Scientist: How does a small helical binder grip a surface that mixes aromatic rings, glycine-rich loops and acidic side chains? The target is flavodoxin from Sharpea: MKSVIAYFSHRGYNCVDGKVKYLEKGNTEIVAHMIACVSHLPLFKIEPESNYPDNFYEYLNITQQELANKAYPQLKGYLHDHYDEIYLGFPNYWGTMPRAVFSFLKELDDNNVVIHPFITHDGGDYGSSLTDIKTLCPHATITEPLSLKCTHIKCQLSAIETWVKKGSHD

The starting minibinder is: MNLSVDEYYEIQEETQKLFRKGKKLYKKIKKFMRKQGFSKKDIKEFEDLWEEFIIALLGKNIF

In silico complex, binder last:
């Protein structure tokens, strides 16, 4: 079995508990590392080739435009090997996943792969992301997601561990 | 999710429309402030308040 933790995360200004906060590490990155600590799986960062602006309102503008245009932003790297299991992490942006995650999934070999989604959010839950993953990866098995509100991520290690172990038994 | 899939998509679409209309207004207000001689500090304060307003109004539908 070949497994990986693939995630998108935004370092910089984020919405946390209804307020704009600067995060040196994005919430999804923190969760991805907690999963790696429990599972000992390798990490793969889903990273757009172009830099997003530091200004929060301009970041909102760009992410909304990418979604409206159904963009597939170019990534710095893609997975080239087949994986049997992918822990796929992203924040909820505009009710779904960031468009960079769409680019990642578009190039993914979805044959015989189990996708374990984990979503960080500030009240939006996972939105339509599961539907969007299935549309991009019709041959993948998509398991019950882990949805984490960003306010208390660091105290959620036990819930993360339970979720990871449940996925490995399925 | 507490809404049907169709209701959720409709709310998301309307949120994005409102955000885009807000972007147009934001640009017009800043242009007016510059023409009226507002300082860079005053314009920065407006930008910060606008950001907080957008998050308070739409944040649960964006994140």
């Amino acid at each position: 079995m070949k497994s990986v933790i693939a995630y998108f995360s935004h370092r910089g200004y984020n919405c946390v508990d209804g307020k704009v906060k600067y995060l040196e590490k994005g919430n999804t990155e923190i969760v991805a590392h907690m999963i790696a600590c429990v599972s000992h799986l390798p990490l793969f960062k889903i990273e757009p080739e172009s830099n997003y602006p530091d200004n929060f309102y301009e970041y909102l503008n760009i992410t909304q435009q990418e979604l409206a245009n159904k963009a597939y932003p170019q990534l710095k790297g893609y997975l080239h090997d087949h994986y049997d299991e992918i822990y796929l992490g992203f924040p909820n942006y505009w009710g779904t996943m960031p468009r960079a995650v769409f680019s990642f999934l578009k190039e993914l070999d979805d044959n015989n792969v189990v996708i374990h989604p984990f979503i960080t959010h500030d009240g939006g839950d996972y939105g339509s992301s599961l539907t969007d993953i299935k549309t991009l990866c019709p041959h993948a098995t998509i398991t019950e997601p882990l949805s984490l509100k960003c306010t208390h991520i660091k105290c959620q290690l036990s819930a993360i561990e339970t979720w990871v172990k449940k996925g490995s038994h399925d | 999710m507490n809404l049907s899939v169709d209701e959720y998509y409709e709310i998301q679409e309307e949120t994005q429309k409102l955000f885009r209309k807000g972007k147009k207004l934001y640009k017009k207000i800043k242009k007016f402030m510059r023409k009226q001689g507002f300082s860079k500090k005053d314009i920065k304060e407006f930008e910060d308040l606008w950001e907080e307003f957008i998050i308070a109004l739409l944040g649960k539908n964006i994140f």

Colleague: It has to cover the rings while finding partners for the polar groups. Every structure and outcome here is computed, not measured. At the start, the binder's first helix runs past target Y57, Q64, W94 and S128, its second meets F56, and its tail hydrogen-bonds to loop backbone.

Scientist: The first step changes the binder's F to Y at position 19 and K to H at position 23. Does that help, hurt or do nothing?

Colleague: It's predicted to hurt. Both new residues hydrogen-bond to target N61, but Y19 loses the contact F19 has with target L60. Polar bonds may not repay lost hydrophobic contact, though either change could be responsible. We keep the start.

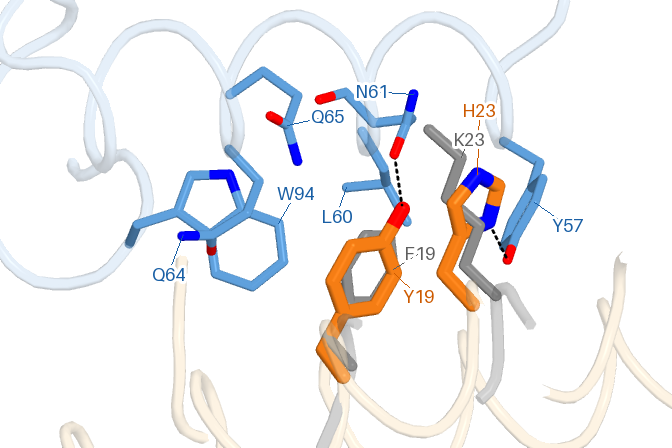
F to Y at 19 and K to H at 23 near target Y57, L60 and N61, with old side chains gray, new ones orange and target residues blue. Each close-up shows one of several predicted models, with close polar atoms joined by dashes; a bond that most other predictions lack is treated as absent in the text.

Scientist: Tighter or looser with only K to D at position 23?

Colleague: Far tighter, as modelled. The lysine rests against target N61, whereas the aspartate hydrogen-bonds to target Y57. A short carboxylate plausibly suits that hydroxyl, although H23 also bonds there, so a bond alone may not explain it. This becomes the working design.

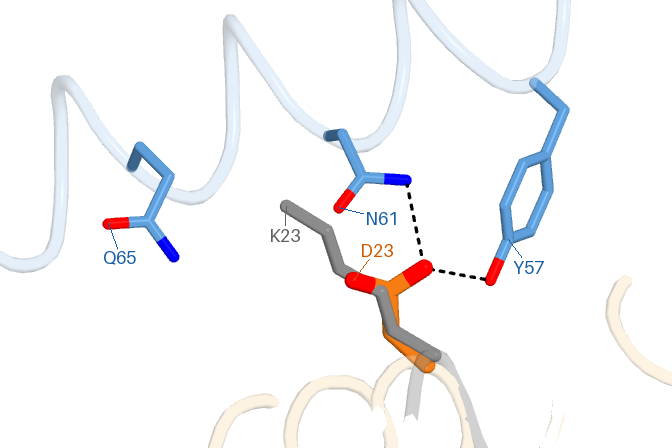
K to D at 23, with target Y57 and N61.

Scientist: I need something at least as good. Does Y to R at position 9 with N to Y at position 61 clear that bar?

Colleague: It roughly matches it in the prediction. R9 turns a hydrogen bond with target D132 into a salt bridge, while the binder's position 61 loses its faint contact with target W94 and G95. Neither change is kept.

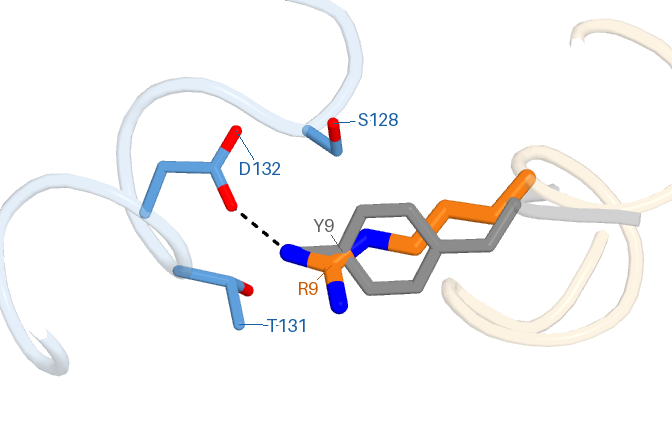
Y to R at 9, with target S128 and D132.

Scientist: How would you rate F to M at position 19 with Y to H at position 26?

Colleague: Very harmful, by prediction. H26 still meets target Y57, but M19 lets go of Y57, L60 and N61. A flexible chain probably covers less than a flat ring, though the histidine may share the blame. Both are dropped.

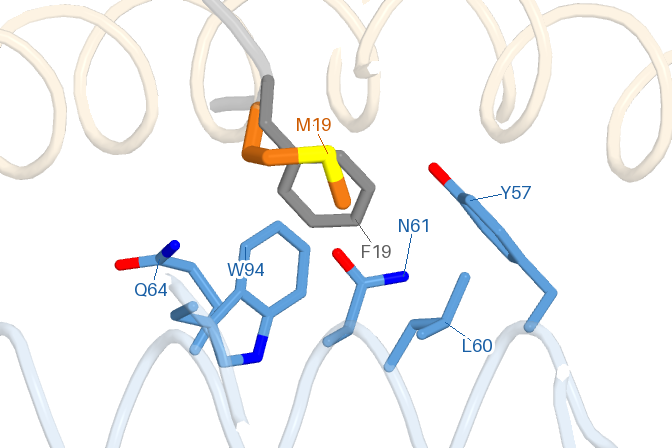
F to M at 19, with target Y57, L60, Q64 and W94.

Scientist: Tighter or looser with N to Y at position 61 alone?

Colleague: Looser in the model, so it's set aside. Both residues only graze target W94 and G95, which explains little, although binder Y9 loses its bond to target D132. The earlier tie suggests that R9 offsets this cost.

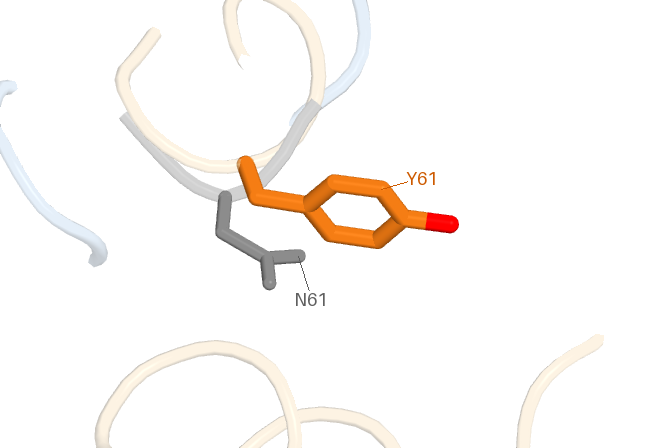
N to Y at binder position 61, with no target residue near enough to draw.

Scientist: Take N to K at position 2, Y to R at 9, G to L at 22 and N to Y at 61. Does that meet the working design's standard?

Colleague: It's predicted to surpass it, and all four carry forward. R9 again pairs with target D132, and binder M1 now reaches target D125, Y126 and G127. K2 and L22 distinguish this from the tie, yet neither holds on to the target. Replacing glycine might steady the helix.

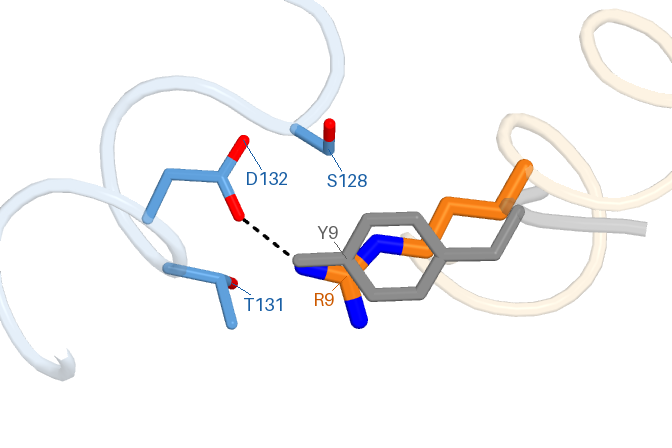
Y to R at 9, with target S128, T131 and D132.

Scientist: Does Y to I at position 26 help or hurt?

Colleague: It hurts badly in the prediction and is discarded. The tyrosine lies against target Y57, which isoleucine hardly reaches, and binder M1's contacts also vanish. The ring's reach seems to matter more than greasiness.

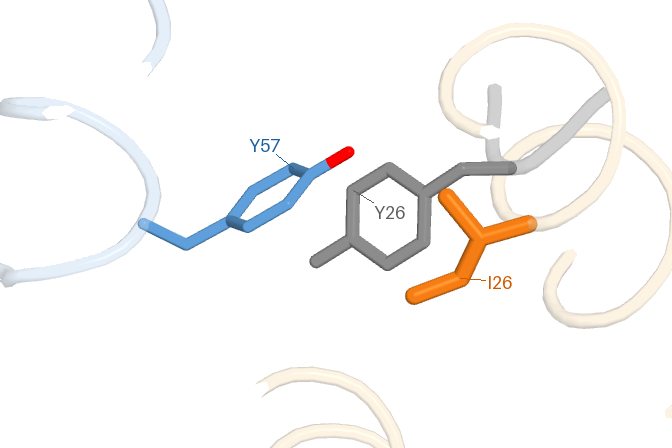
Y to I at 26, with target Y57.

Scientist: Tighter or looser after I to R at position 62?

Colleague: Much looser, as computed, so I62 stays. Both residues touch target W94 and bond to its backbone, while binder Y8 and Q16 lose hydrogen bonds. A charge may suit this spot poorly, but the local contacts don't settle it.

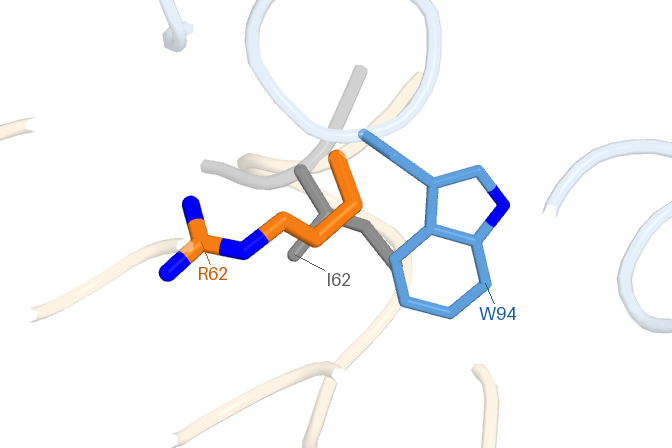
I to R at 62, with target W94.

Scientist: Does F to W at position 19, with K to E at 60, I to L at 62 and F to Y at 63, clear the bar?

Colleague: No, it's predicted to fall short and isn't kept. W19 and L62 retain their predecessors' partners. But E60 gives up the salt bridge to target D17, putting like charges in one area, and Y63 bonds to target W94 while leaving C15 and F56. Either loss could matter.

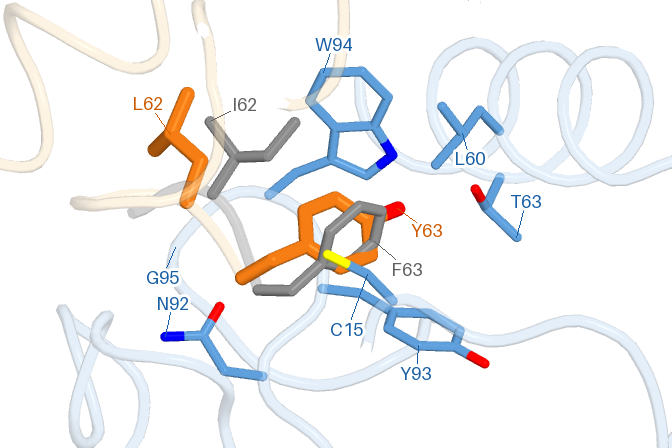
F to Y at 63 and I to L at 62, with target C15, L60, Y93 and W94.

Scientist: Rate Y to E at position 8, Y to F at 26, I to K at 54 and K to H at 60.

Colleague: The predicted harm is large, and all are dropped. The model can't place this binder reliably, so new contacts are unknown. At stake are Y8's hydrogen bonds to target N92 and G124, and K60's pairing with target D17.

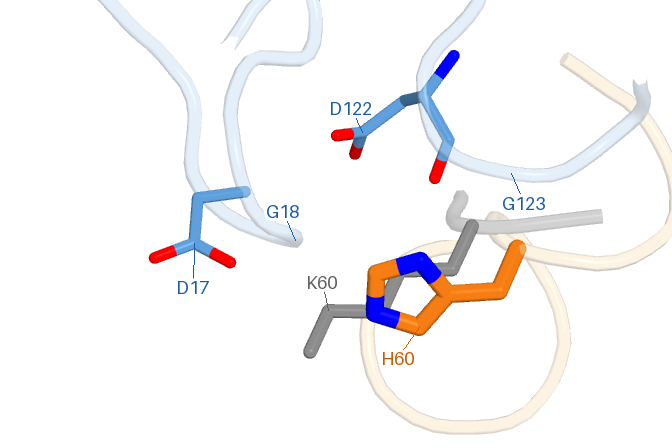
K to H at 60, with target D17, G18 and D122.

Scientist: Tighter or looser with I to V at position 55 and Y to R at position 61?

Colleague: Predicted tighter, giving a new working design. The smaller V55 trades target L60 for C15 and keeps G18, K19, V20 and F56. R61 has no lasting partner, though its charge might suit the acidic loops nearby. The credit can't be divided.

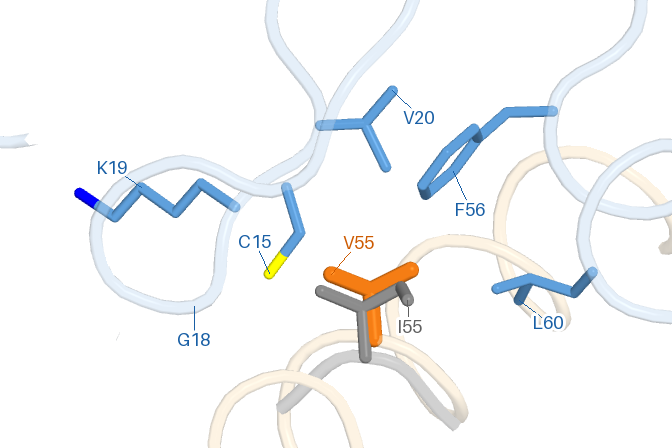
I to V at 55, with target C15, V20, F56 and L60.

Scientist: Is F to L at position 19 at least as good?

Colleague: No, it's predicted to fall far short, with no trustworthy placement on the target. F19 stays. Its ring spans target Y57, L60, N61, Q64 and W94, and leucine presumably can't fill that space.

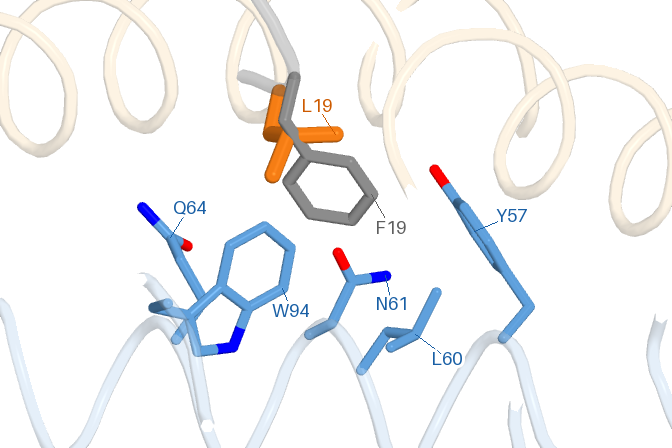
F to L at 19, with target Y57, L60 and W94.

Scientist: Your rating for R to M at position 9, R to M at 20, I to V at 54 and I to G at 62?

Colleague: Strongly harmful in the model, so none is kept. M20 and V54 retain their partners, but M9 loses the salt bridge to target D132, and G62 loses target L60 and W94, backbone bond included. Those losses are the likeliest causes.

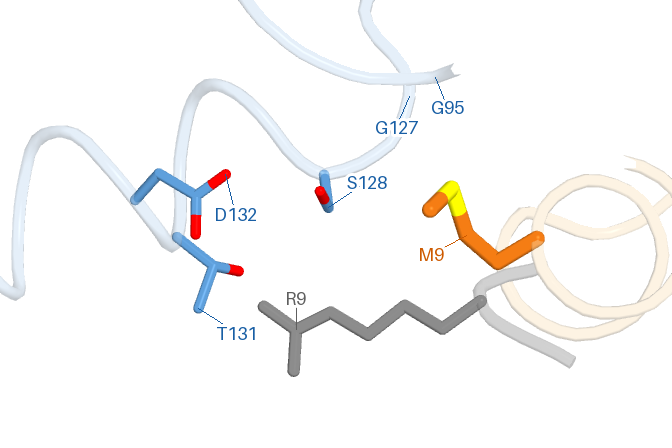
R to M at 9, with target G95, S128 and D132.

Scientist: Tighter or looser with Y to K at position 8, F to W at 19, D to H at 23 and V to I at 55?

Colleague: Far looser, by prediction, and all are discarded. W19 and I55 keep the same neighbours, and H23 still bonds to target Y57. K8 loses target G95 and G127, whose exposed backbone probably suits a flat ring. Losing the carboxylate at 23 may also count.

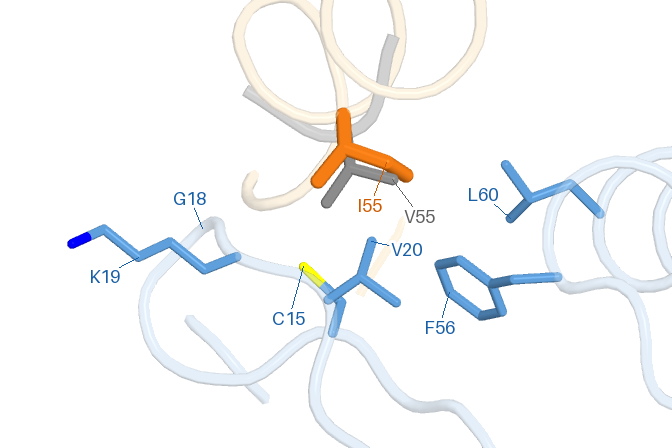
V to I at 55, with target C15, G18, V20 and F56.

Scientist: Does E to Y at position 51 hold the standard?

Colleague: No, it's predicted to miss by a wide margin, so E51 stays. The glutamate touches target V20 and bonds to Y57's backbone. Tyrosine gives up both and bonds to target N55, while binder K60's salt bridge disappears. The ring may displace this end of the interface.

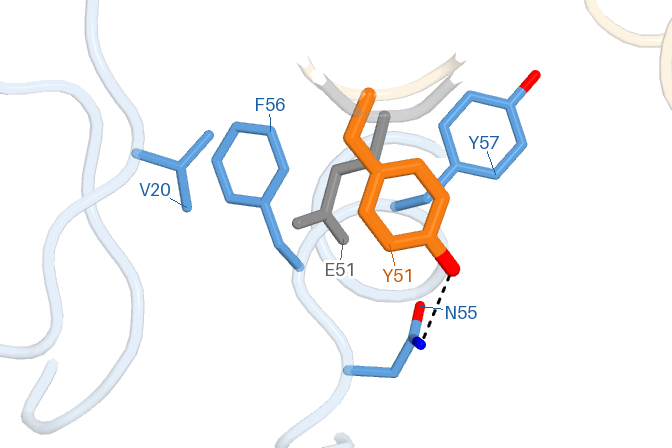
E to Y at 51, with target V20, N55 and Y57.

Scientist: Help or harm from R to P at position 20 with E to M at position 51?

Colleague: Severe predicted harm, and neither is kept. M51 touches target V20 and F56 but, like tyrosine, lacks the bond to Y57's backbone. P20 still meets target Q64, though proline can distort a helix, so the cause is uncertain.

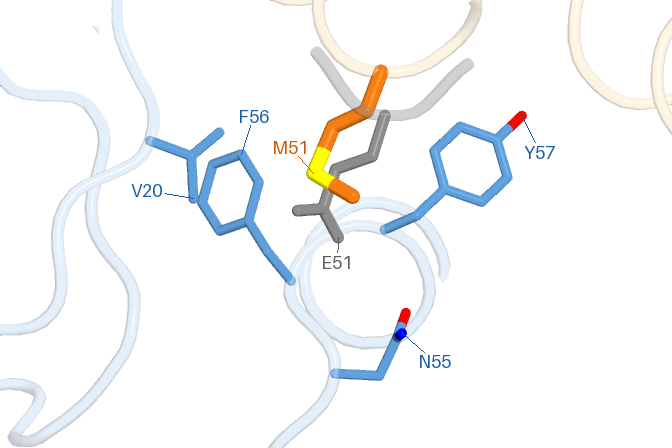
E to M at 51, with target V20, F56 and Y57.

Scientist: Which design comes out best?

Colleague: The working design, carrying K2, R9, L22, D23, V55 and R61. Its modelled interface is confident, and its predicted binding is far better than the start's: MKLSVDEYREIQEETQKLFRKLDKLYKKIKKFMRKQGFSKKDIKEFEDLWEEFIVALLGKRIF

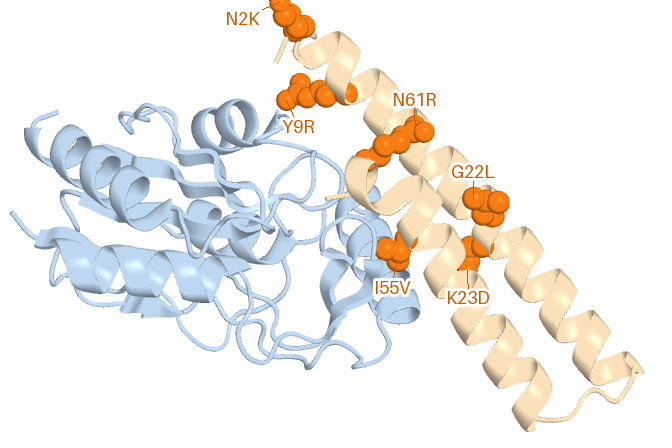
The final complex, with the target pale blue, the binder pale orange and side chains that differ from the start as orange spheres.

Scientist: So what does this target want?

Colleague: The predictions favor surrounding target Y57 with rings at binder positions 19 and 26, aspartate at 23, and glutamate at 51 to bond to its backbone. They also favor isoleucine at 62 against target W94. Those positions have the clearest support.

Grouped changes suggest, less firmly, R9 and K60 opposite target D132 and D17, Y8 over the glycines, and a compact V55 with F63 beside target C15 and F56. They argue against aliphatic replacements for the rings at 19 and 26, arginine or glycine at 62, proline within the first helix, and trading hydrophobic contact for extra hydrogen bonds.